The target is an ABM domain-containing protein from Marinomonas. The site is a helical stretch from Lys62 to Asp79, together with neighbouring strands that carry Tyr2 and Lys88. It offers a hydrophobic patch (Phe65, Leu69, Ala70 and Phe74) bordered by charged side chains.

The binder is a 122-residue nanobody, numbered sequentially rather than by an antibody scheme. All structures and changes in binding here came from computation, not from measurement.

Target sequence: MYVITVVFIVYQENMEEFSTLVNKQAVDSLTKESECHLFDVAVGEGNGTTVPFFLYEIYSTKASFDAHLASDHFSDFSDKTASMVVKKDVQAWNKIN

Starting nanobody: QVQLVESGGGLVQAGASLRLSCAASGSYLDDAYIVRGWYRQAPGKQRELVAAIAIDTGVTNYADSVKGRFTISRDRAKNMVYLQMNSLKPEDTAVYYCNFRAYLGFSDENSWGQGTQVTVSS

Backbone model:
Amino acid sequence: MYVITVVFIVYQENMEEFSTLVNKQAVDSLTKESECHLFDVAVGEGNGTTVPFFLYEIYSTKASFDAHLASDHFSDFSDKTASMVVKKDVQAWNKIN
Amino acid sequence: QVQLVESGGGLVQAGASLRLSCAASGSYLDDAYIVRGWYRQAPGKQRELVAAIAIDTGVTNYADSVKGRFTISRDRAKNMVYLQMNSLKPEDTAVYYCNFRAYLGFSDENSWGQGTQVTVSS
């Protein structure tokens, strides 16, 4: 299986709205994509200016993740959150267990 | 960065076909997680996804309203993306924009063309 990790660094003032949007993205991914098997969201400790969010996602294959990137719900999430995010880091892994 | 040029729009009657083209030039054309697509916006409406294609794998996605009528394709050697639009309806009237997204580690490229008008008369 194909694992995706994402770290979002989010402006503190956008934390609540970002949390709502990323949770909707998690639900949409799990319900609309048969090849999305897990989409967990965690929030880290903020520093008063920014707050980190960590996403752990599992897809069947790289092509399954490409389908996620091409989806309406990903496009909508990306457009609505672009101004809320200081930076993001996306990494891909192959699951070994 | 990435520059996008659309062509192929115009005025046609319902039931006709059109083919839109989008040429991409600039940096980052070889990145691993490139998704290219077509969006459209009718007057007074929000912009909506029409079709998208992942360049590496060829995986596609279509809006329900265009499935079976529109086909997105790519020519990787020419950095071209096409939208074949068959059986056009008046409700397909919109400005069509091509889009380029590269989804790298800590970088994010999201570029838009200037748009091409498609008008379908009844």

Each mutant was made from, and compared with, the best design at that point, called the parent sequence. Substitutions are always in the nanobody.

## Mutant 1: T57I and N110D

Thr57 in CDR2 lay against the target's Asp66 and hydrogen-bonded to it, while Asn110 in CDR3 grazed the target's Asp79. With T57I and N110D, predicted affinity was much lower, and the complex could not be modelled reliably. Isoleucine lacks threonine's hydroxyl, and the new aspartate may repel Asp79, so either could be responsible.

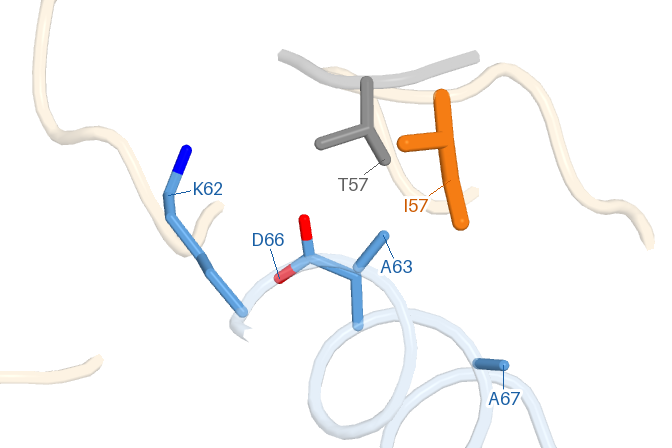
T57I near the target's Lys62, Ala63, Asp66 and Ala67, with the old side chain in gray, the new one in orange and target residues in blue. Each close-up shows one of several predicted models, with close polar atoms joined by dashes; a bond that most other predictions lack is treated as absent in the text.

## Mutant 2: V35W

Val35 in CDR1 rested on the target's Leu69 and Ala70. V35W was predicted to be deleterious and left the binding geometry uncertain. Tryptophan is hydrophobic too, but its rings probably need more room than this spot allows.

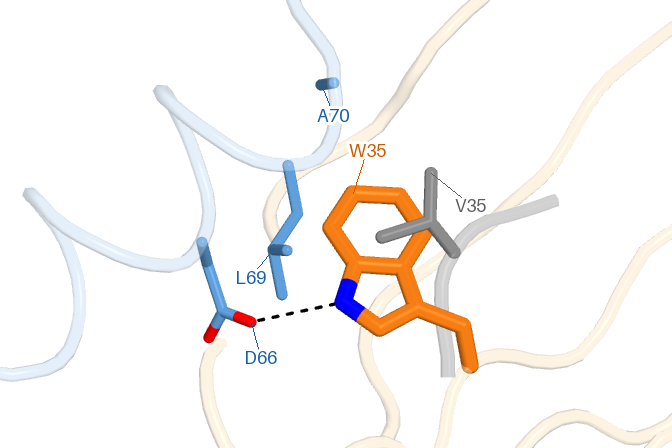
V35W beside the target's Asp66, Leu69 and Ala70.

## Mutant 3: L104I and F106S

In CDR3, Leu104 brushed the target's Val90, and Phe106 leaned on its Asp89. L104I with F106S made the modelled interaction stronger. Ile104 had no consistent partner, but Ser106 formed a backbone-to-backbone hydrogen bond with the target's Lys88. A smaller residue may let the loop settle along that strand, though the two effects were not separated. Both substitutions were carried forward.

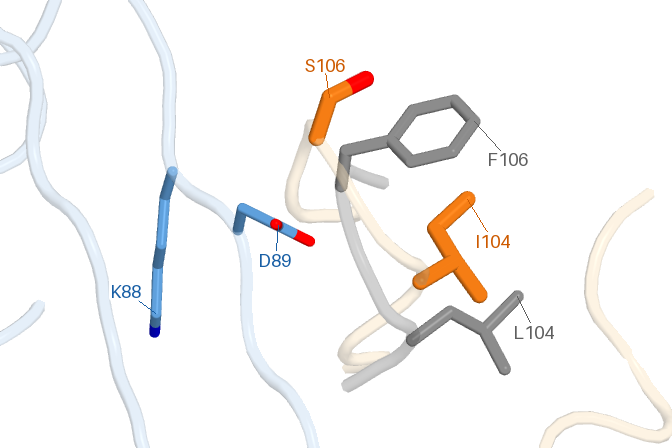
F106S and L104I with the target's Lys88 and Asp89.

## Mutant 4: A32Q and V35K

A32Q changed a CDR1 residue whose backbone hydrogen-bonded to the target's Lys62, and V35K replaced the valine on Leu69 and Ala70. By the model, this mutant was much less likely to bind. No dependable pose emerged. A long, charged lysine seems ill suited to a snug hydrophobic contact, although the glutamine may also have contributed.

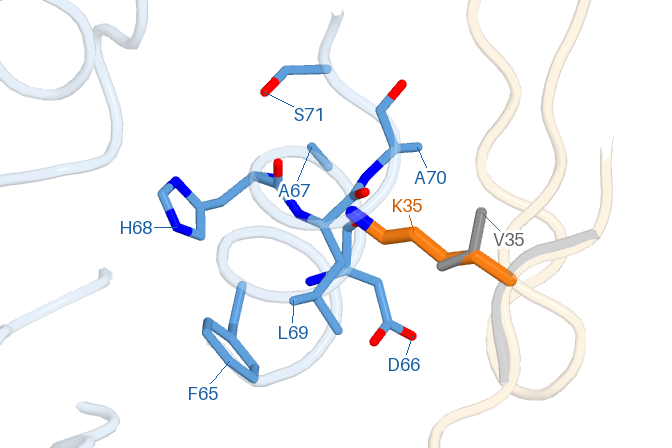
V35K laid onto the earlier design's pose, near the target's Leu69 and Ala70.

## Mutant 5: V35M and N61F

Val35 and CDR2's Asn61 both touched the target's Ala70, with the asparagine hydrogen-bonding to its backbone. V35M plus N61F was predicted to be strongly deleterious, and the nanobody's placement became unclear. Phenylalanine cannot make that bond, and the two larger side chains may have crowded Ala70.

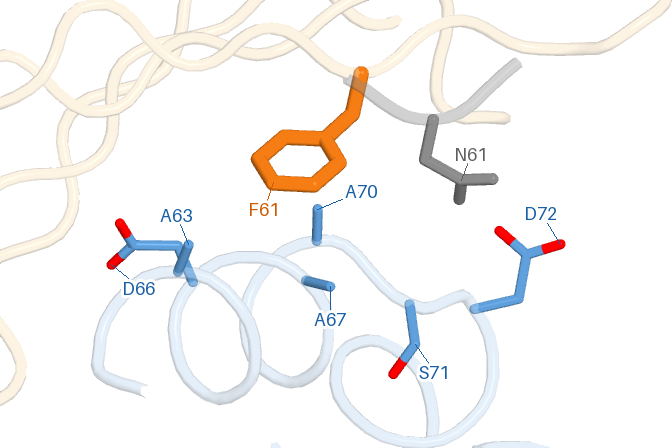
N61F near the target's Ala67, Ala70, Ser71 and Asp72.

## Mutant 6: D108E

Asp108 in CDR3 formed a salt bridge with the target's Lys88. D108E kept the charge and added one methylene group. Predicted affinity fell sharply, with no trustworthy model of the complex. This suggests that the position of the carboxylate matters, and that the right charge alone is not enough.

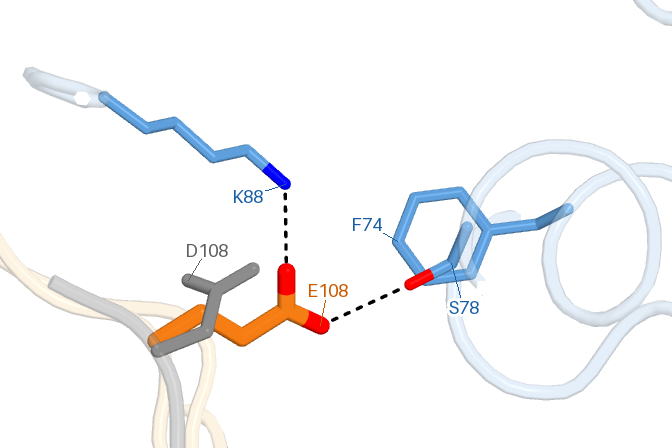
D108E with the target's Phe74, Ser78 and Lys88.

## Mutant 7: D56L and G105A

Asp56 in CDR2 made a salt bridge with the target's Lys62, and Gly105 in CDR3 bonded backbone to backbone with its Val90. Under D56L and G105A, the modelled interaction became far weaker and the pose doubtful. Leucine gives up the charge pair, while alanine may restrict a backbone shape open to glycine. Either could account for the result.

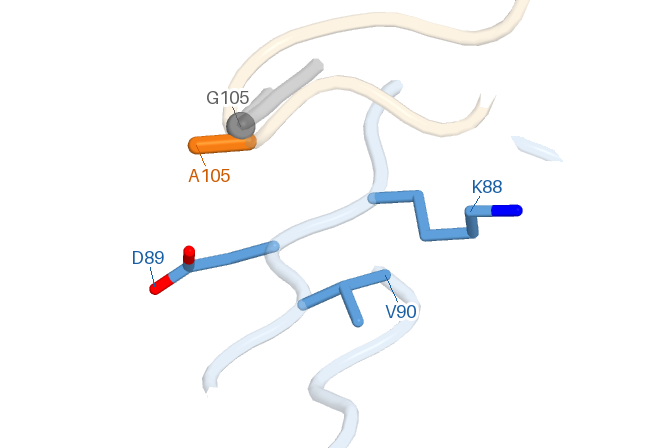
G105A next to the target's Lys88, Asp89 and Val90.

## Mutant 8: A32R and V59I

Ala32 bonded through its backbone to the target's Lys62, and Val59 in CDR2 sat against Ala63, Asp66 and Ala67 on the helix. A32R with V59I was much less likely to bind, by the model. Arg32 kept the backbone bond, and Ile59 still touched both alanines but lost Asp66. A poorer fit or repulsion between Arg32 and Lys62 is possible, but the small change in contacts does not explain so large a drop.

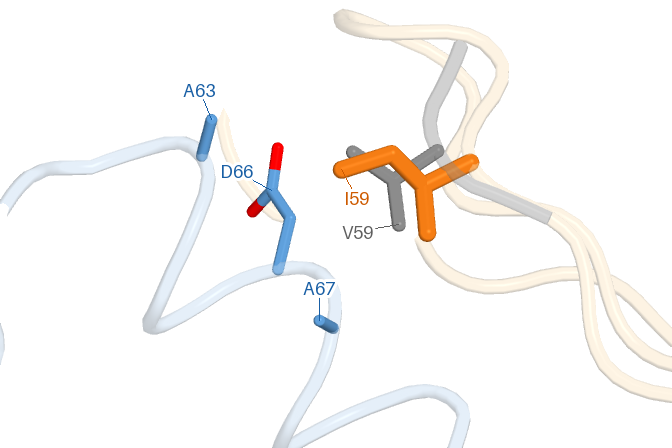
V59I with the target's Ala63, Asp66 and Ala67.

## Mutant 9: A52I and S106R

Ala52 in CDR2 only just reached the target's Ala70, and Ser106 held its backbone bond to Lys88. Combining A52I and S106R gave much lower predicted affinity and no convincing pose. Both add bulk, and the arginine may also have been unwelcome near the target's positive Lys88.

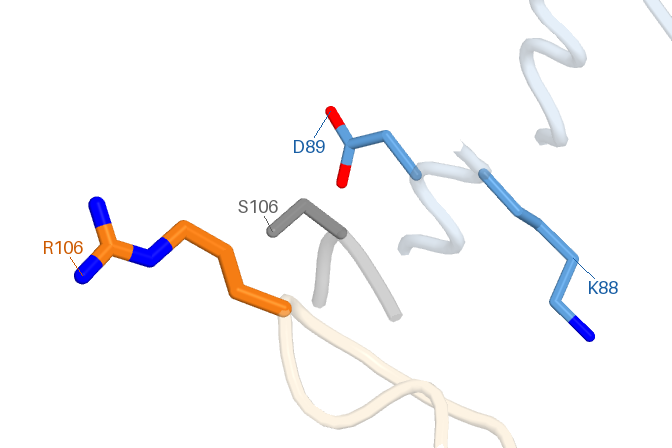
S106R beside the target's Lys88 and Asp89.

## Mutant 10: D31S and S107K

Asp31 in CDR1 had no regular contact with the target, whereas Ser107 in CDR3 shared a backbone-to-backbone hydrogen bond with its Lys88. D31S with S107K was predicted to be strongly beneficial.

Ser31 remained free, and Lys107 merely skimmed the target's Val85 and Val86. The gains came elsewhere in CDR3: Ser106 met the target's Lys87, Asp108 hydrogen-bonded to Ser78, and Asn110 to Asp79. The loop may have seated better, and a more positive nanobody may suit this acidic target, but neither substitution was tested alone. Both entered the parent sequence.

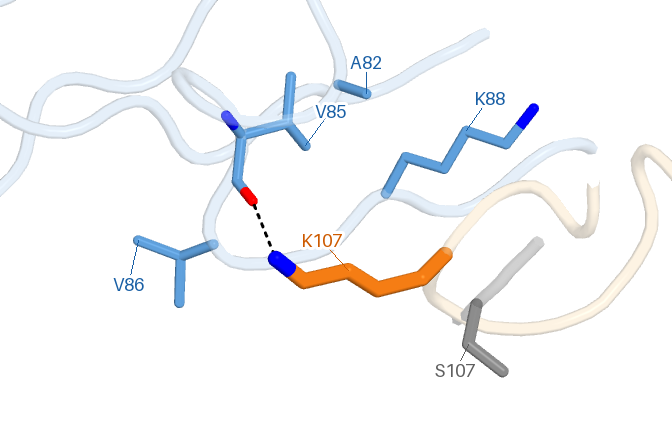
S107K near the target's Ala82, Val85, Val86 and Lys88.

## Mutant 11: N61R and R101E

Asn61 bonded to the backbone of the target's Ala70, while Arg101 in CDR3 touched its Ser75 and formed a salt bridge with Asp79. N61R and R101E greatly weakened the modelled interaction, leaving no reliable pose. The glutamate would face a like charge at Asp79, and arginine may be too long to copy the asparagine's bond.

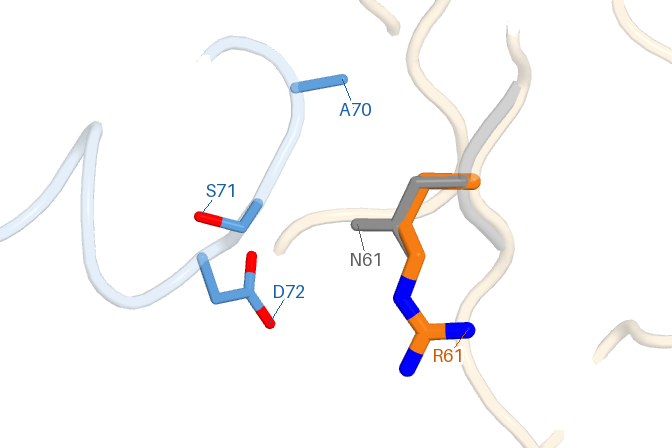
N61R laid onto the earlier design's pose, with the target's Ala70, Ser71 and Asp72.

## Mutant 12: A52P and A54Q

In CDR2, Ala52 made slight contact with the target's Ala70, and Ala54 lay against its Asp66. A52P plus A54Q was far less likely to bind, by the model, and its placement was uncertain. Proline could distort the strand leading into the loop, and glutamine may not fit so close to the helix.

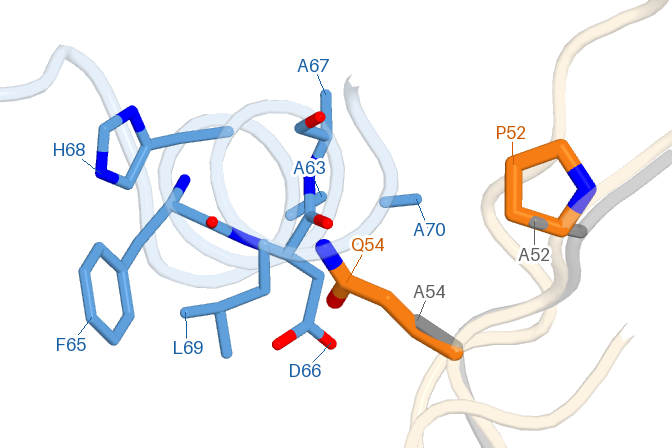
A54Q and A52P laid onto the earlier design's pose, near the target's Asp66, Leu69 and Ala70.

## Mutant 13: Y103L

Tyr103 in CDR3 covered the target's Leu69 and Phe74, and its backbone hydrogen-bonded to Lys88. Y103L lowered predicted affinity. Leucine kept Leu69 and reached Phe65 and Val90, but lost Phe74 and the Lys88 bond. Elsewhere, Ala52 moved onto the target's Ala70, and Asp108 lost its bond to Ser78. The aromatic ring probably spans this patch and positions CDR3 better than an aliphatic side chain.

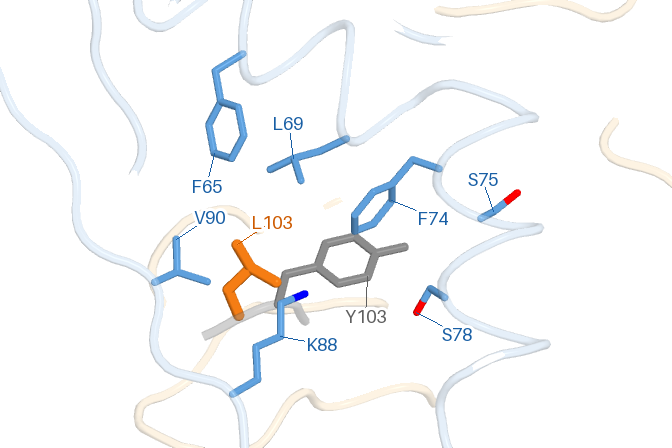
Y103L among the target's Phe65, Leu69, Phe74, Lys88 and Val90.

## Mutant 14: A52E and Y103M

A52E put a charge where alanine had grazed the target's Ala70, and Y103M replaced the ring on its Leu69 and Phe74. The pair was predicted to be highly deleterious and yielded no credible pose. Methionine, like leucine, lacks the ring, and glutamate may have been awkward to bury beside Ala70.

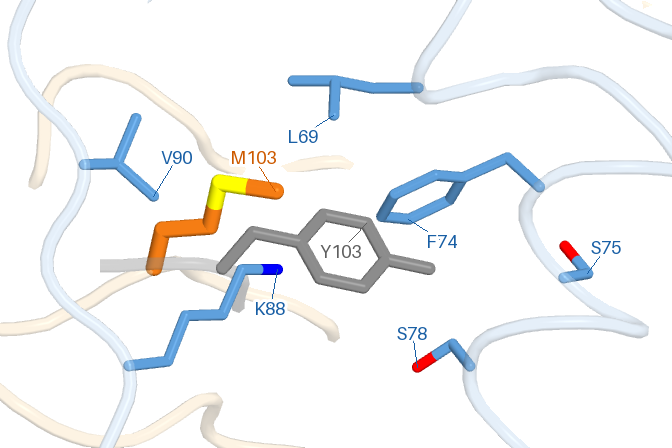
Y103M with the target's Leu69, Phe74, Lys88 and Val90.

## Mutant 15: Y28G

Tyr28 in CDR1 had no lasting contact with the target. With Y28G, the nanobody was more likely to bind, by the model. Gly28 made no steady contact either, but Gly105 gained a backbone hydrogen bond to the target's Lys88, while Ser106 left Lys87. The benefit was presumably indirect, perhaps through loop flexibility. The substitution was kept.

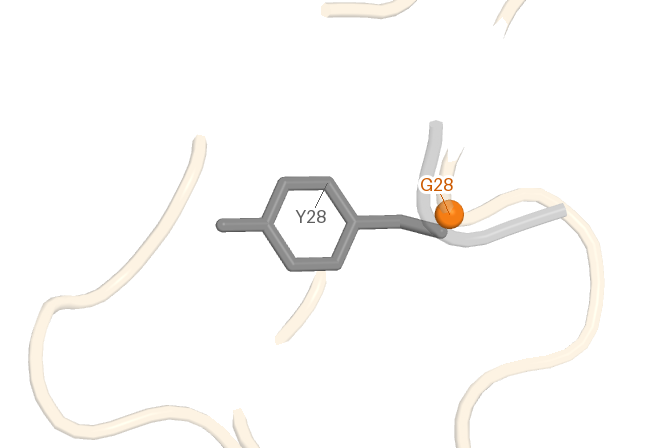
Y28G, with no target residue close enough to be drawn.

## Mutant 16: D30N and E109Y

Neither Asp30 in CDR1 nor Glu109 in CDR3 touched the target consistently. D30N and E109Y made the modelled interaction much weaker. The new residues also stayed clear. Asp108 pressed against the target's Lys88 but lost its bond to Ser78, and Gly105 lost its bond to Lys88, suggesting a shift in CDR3. Removing negative charge was evidently no general recipe.

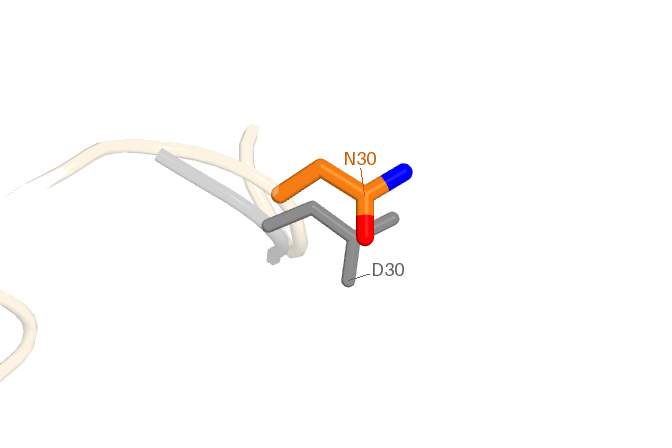
D30N, with no target residue near enough to show.

## Mutant 17: A52I and I104F

Ala52 lightly touched the target's Ala70, as Ile104 did its Lys88 and Val90. Predicted affinity was far lower with A52I and I104F. Ile52 made fuller contact with Ala70, Phe104 brushed only Val90, and Asp56 drew against the target's Lys62. However, Val35 lost the target's Ala70, Leu49 lost Asp72, and Arg101 lost Ser75. The added bulk may have tilted the nanobody off the helical surface.

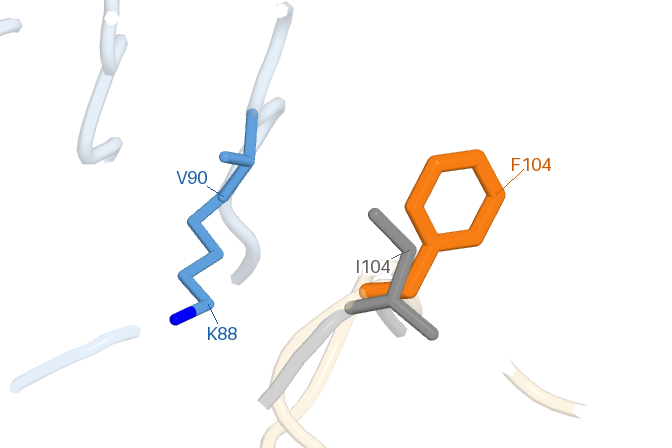
I104F with the target's Lys88 and Val90.

## Mutant 18: N61T and R101S

N61T and R101S shortened the side chains that bonded to the target's Ala70 backbone and Asp79, respectively. The model rated this mutant much less likely to bind and could not place it with confidence. Serine cannot form the salt bridge, and threonine may fall short of Ala70, so staying polar was probably insufficient.

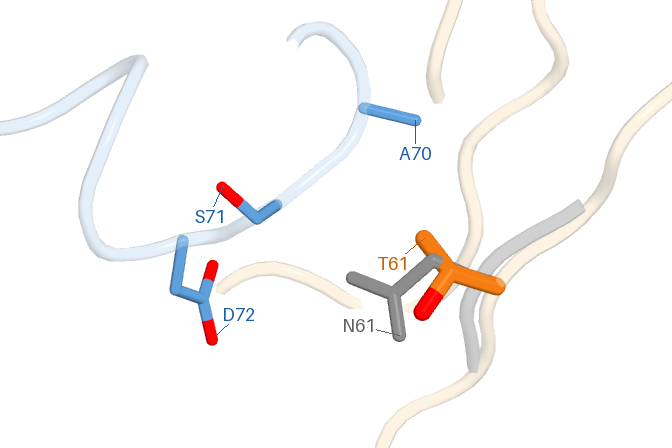
N61T laid onto the earlier design's pose, near the target's Ala70, Ser71 and Asp72.

## Mutant 19: R36M

Arg36 in CDR1 had no stable partner on the target. R36M was predicted to be deleterious. Met36 had no partner either, and Thr57 lost contact with the target's Ala63. The contacts explain little here, though the arginine may support the nanobody's loops.

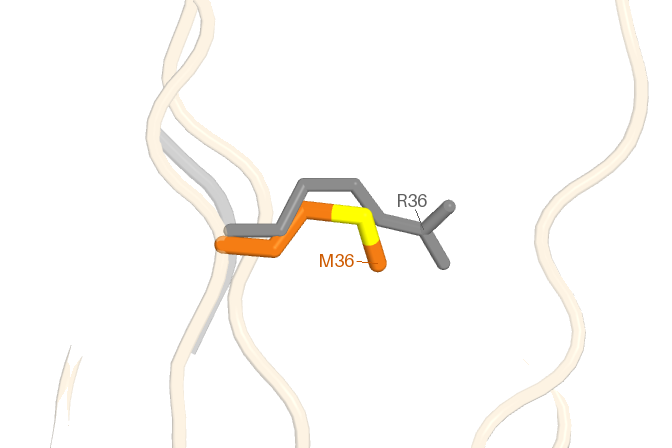
R36M, with no target residue close enough to appear.

## What this target wants

The best design was mutant 15, carrying Y28G, D31S, L104I, F106S and S107K. Its predicted affinity was much higher than that of the starting nanobody, and its interface was modelled with confidence.

Final nanobody: QVQLVESGGGLVQAGASLRLSCAASGSGLDSAYIVRGWYRQAPGKQRELVAAIAIDTGVTNYADSVKGRFTISRDRAKNMVYLQMNSLKPEDTAVYYCNFRAYIGSKDENSWGQGTQVTVSS

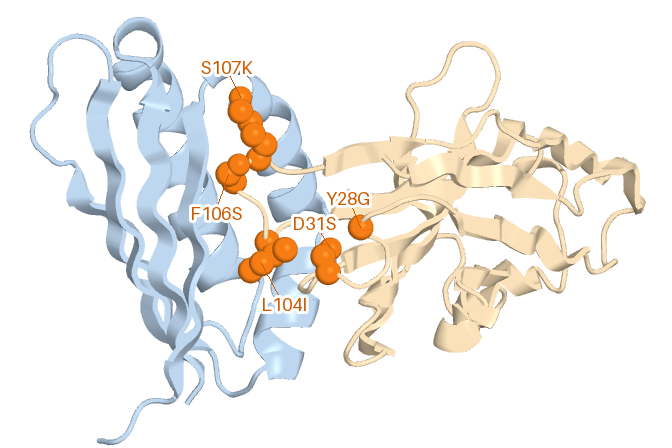
The whole final complex, with the target in pale blue, the nanobody in pale orange and side chains that differ from the start as orange spheres.

On the hydrophobic patch, the predictions favor a compact valine at nanobody position 35, against the target's Leu69 and Ala70, and an aromatic tyrosine at 103, over Leu69 and Phe74. Tyr33, which covered the target's Phe65 and Leu69 and bonded to Tyr2, and Leu49, against Asp72, also carried the interface but were never varied.

Around the patch, they favor closely matched polar pairs: the nanobody's Asp56 with the target's Lys62, Thr57 with Asp66, Asn61 with the Ala70 backbone, Arg101 and Asn110 with Asp79, and Asp108 with Lys88 and Ser78. Small residues appear to suit positions 52, 54 and 59 against the helix, and 105 and 106, whose backbones bonded to the target's Lys88. Of the positions in this paragraph, only 108 was changed alone, so the others are less certain.

The predictions argue against adding bulk facing the helix, removing the ring at 103, lengthening Asp108 or breaking the charge pairs. The gains came from the edges of the interface, in CDR1 and CDR3, and coincided with new hydrogen bonds from CDR3. Even there, a residue that does not touch the target should not be assumed free to change.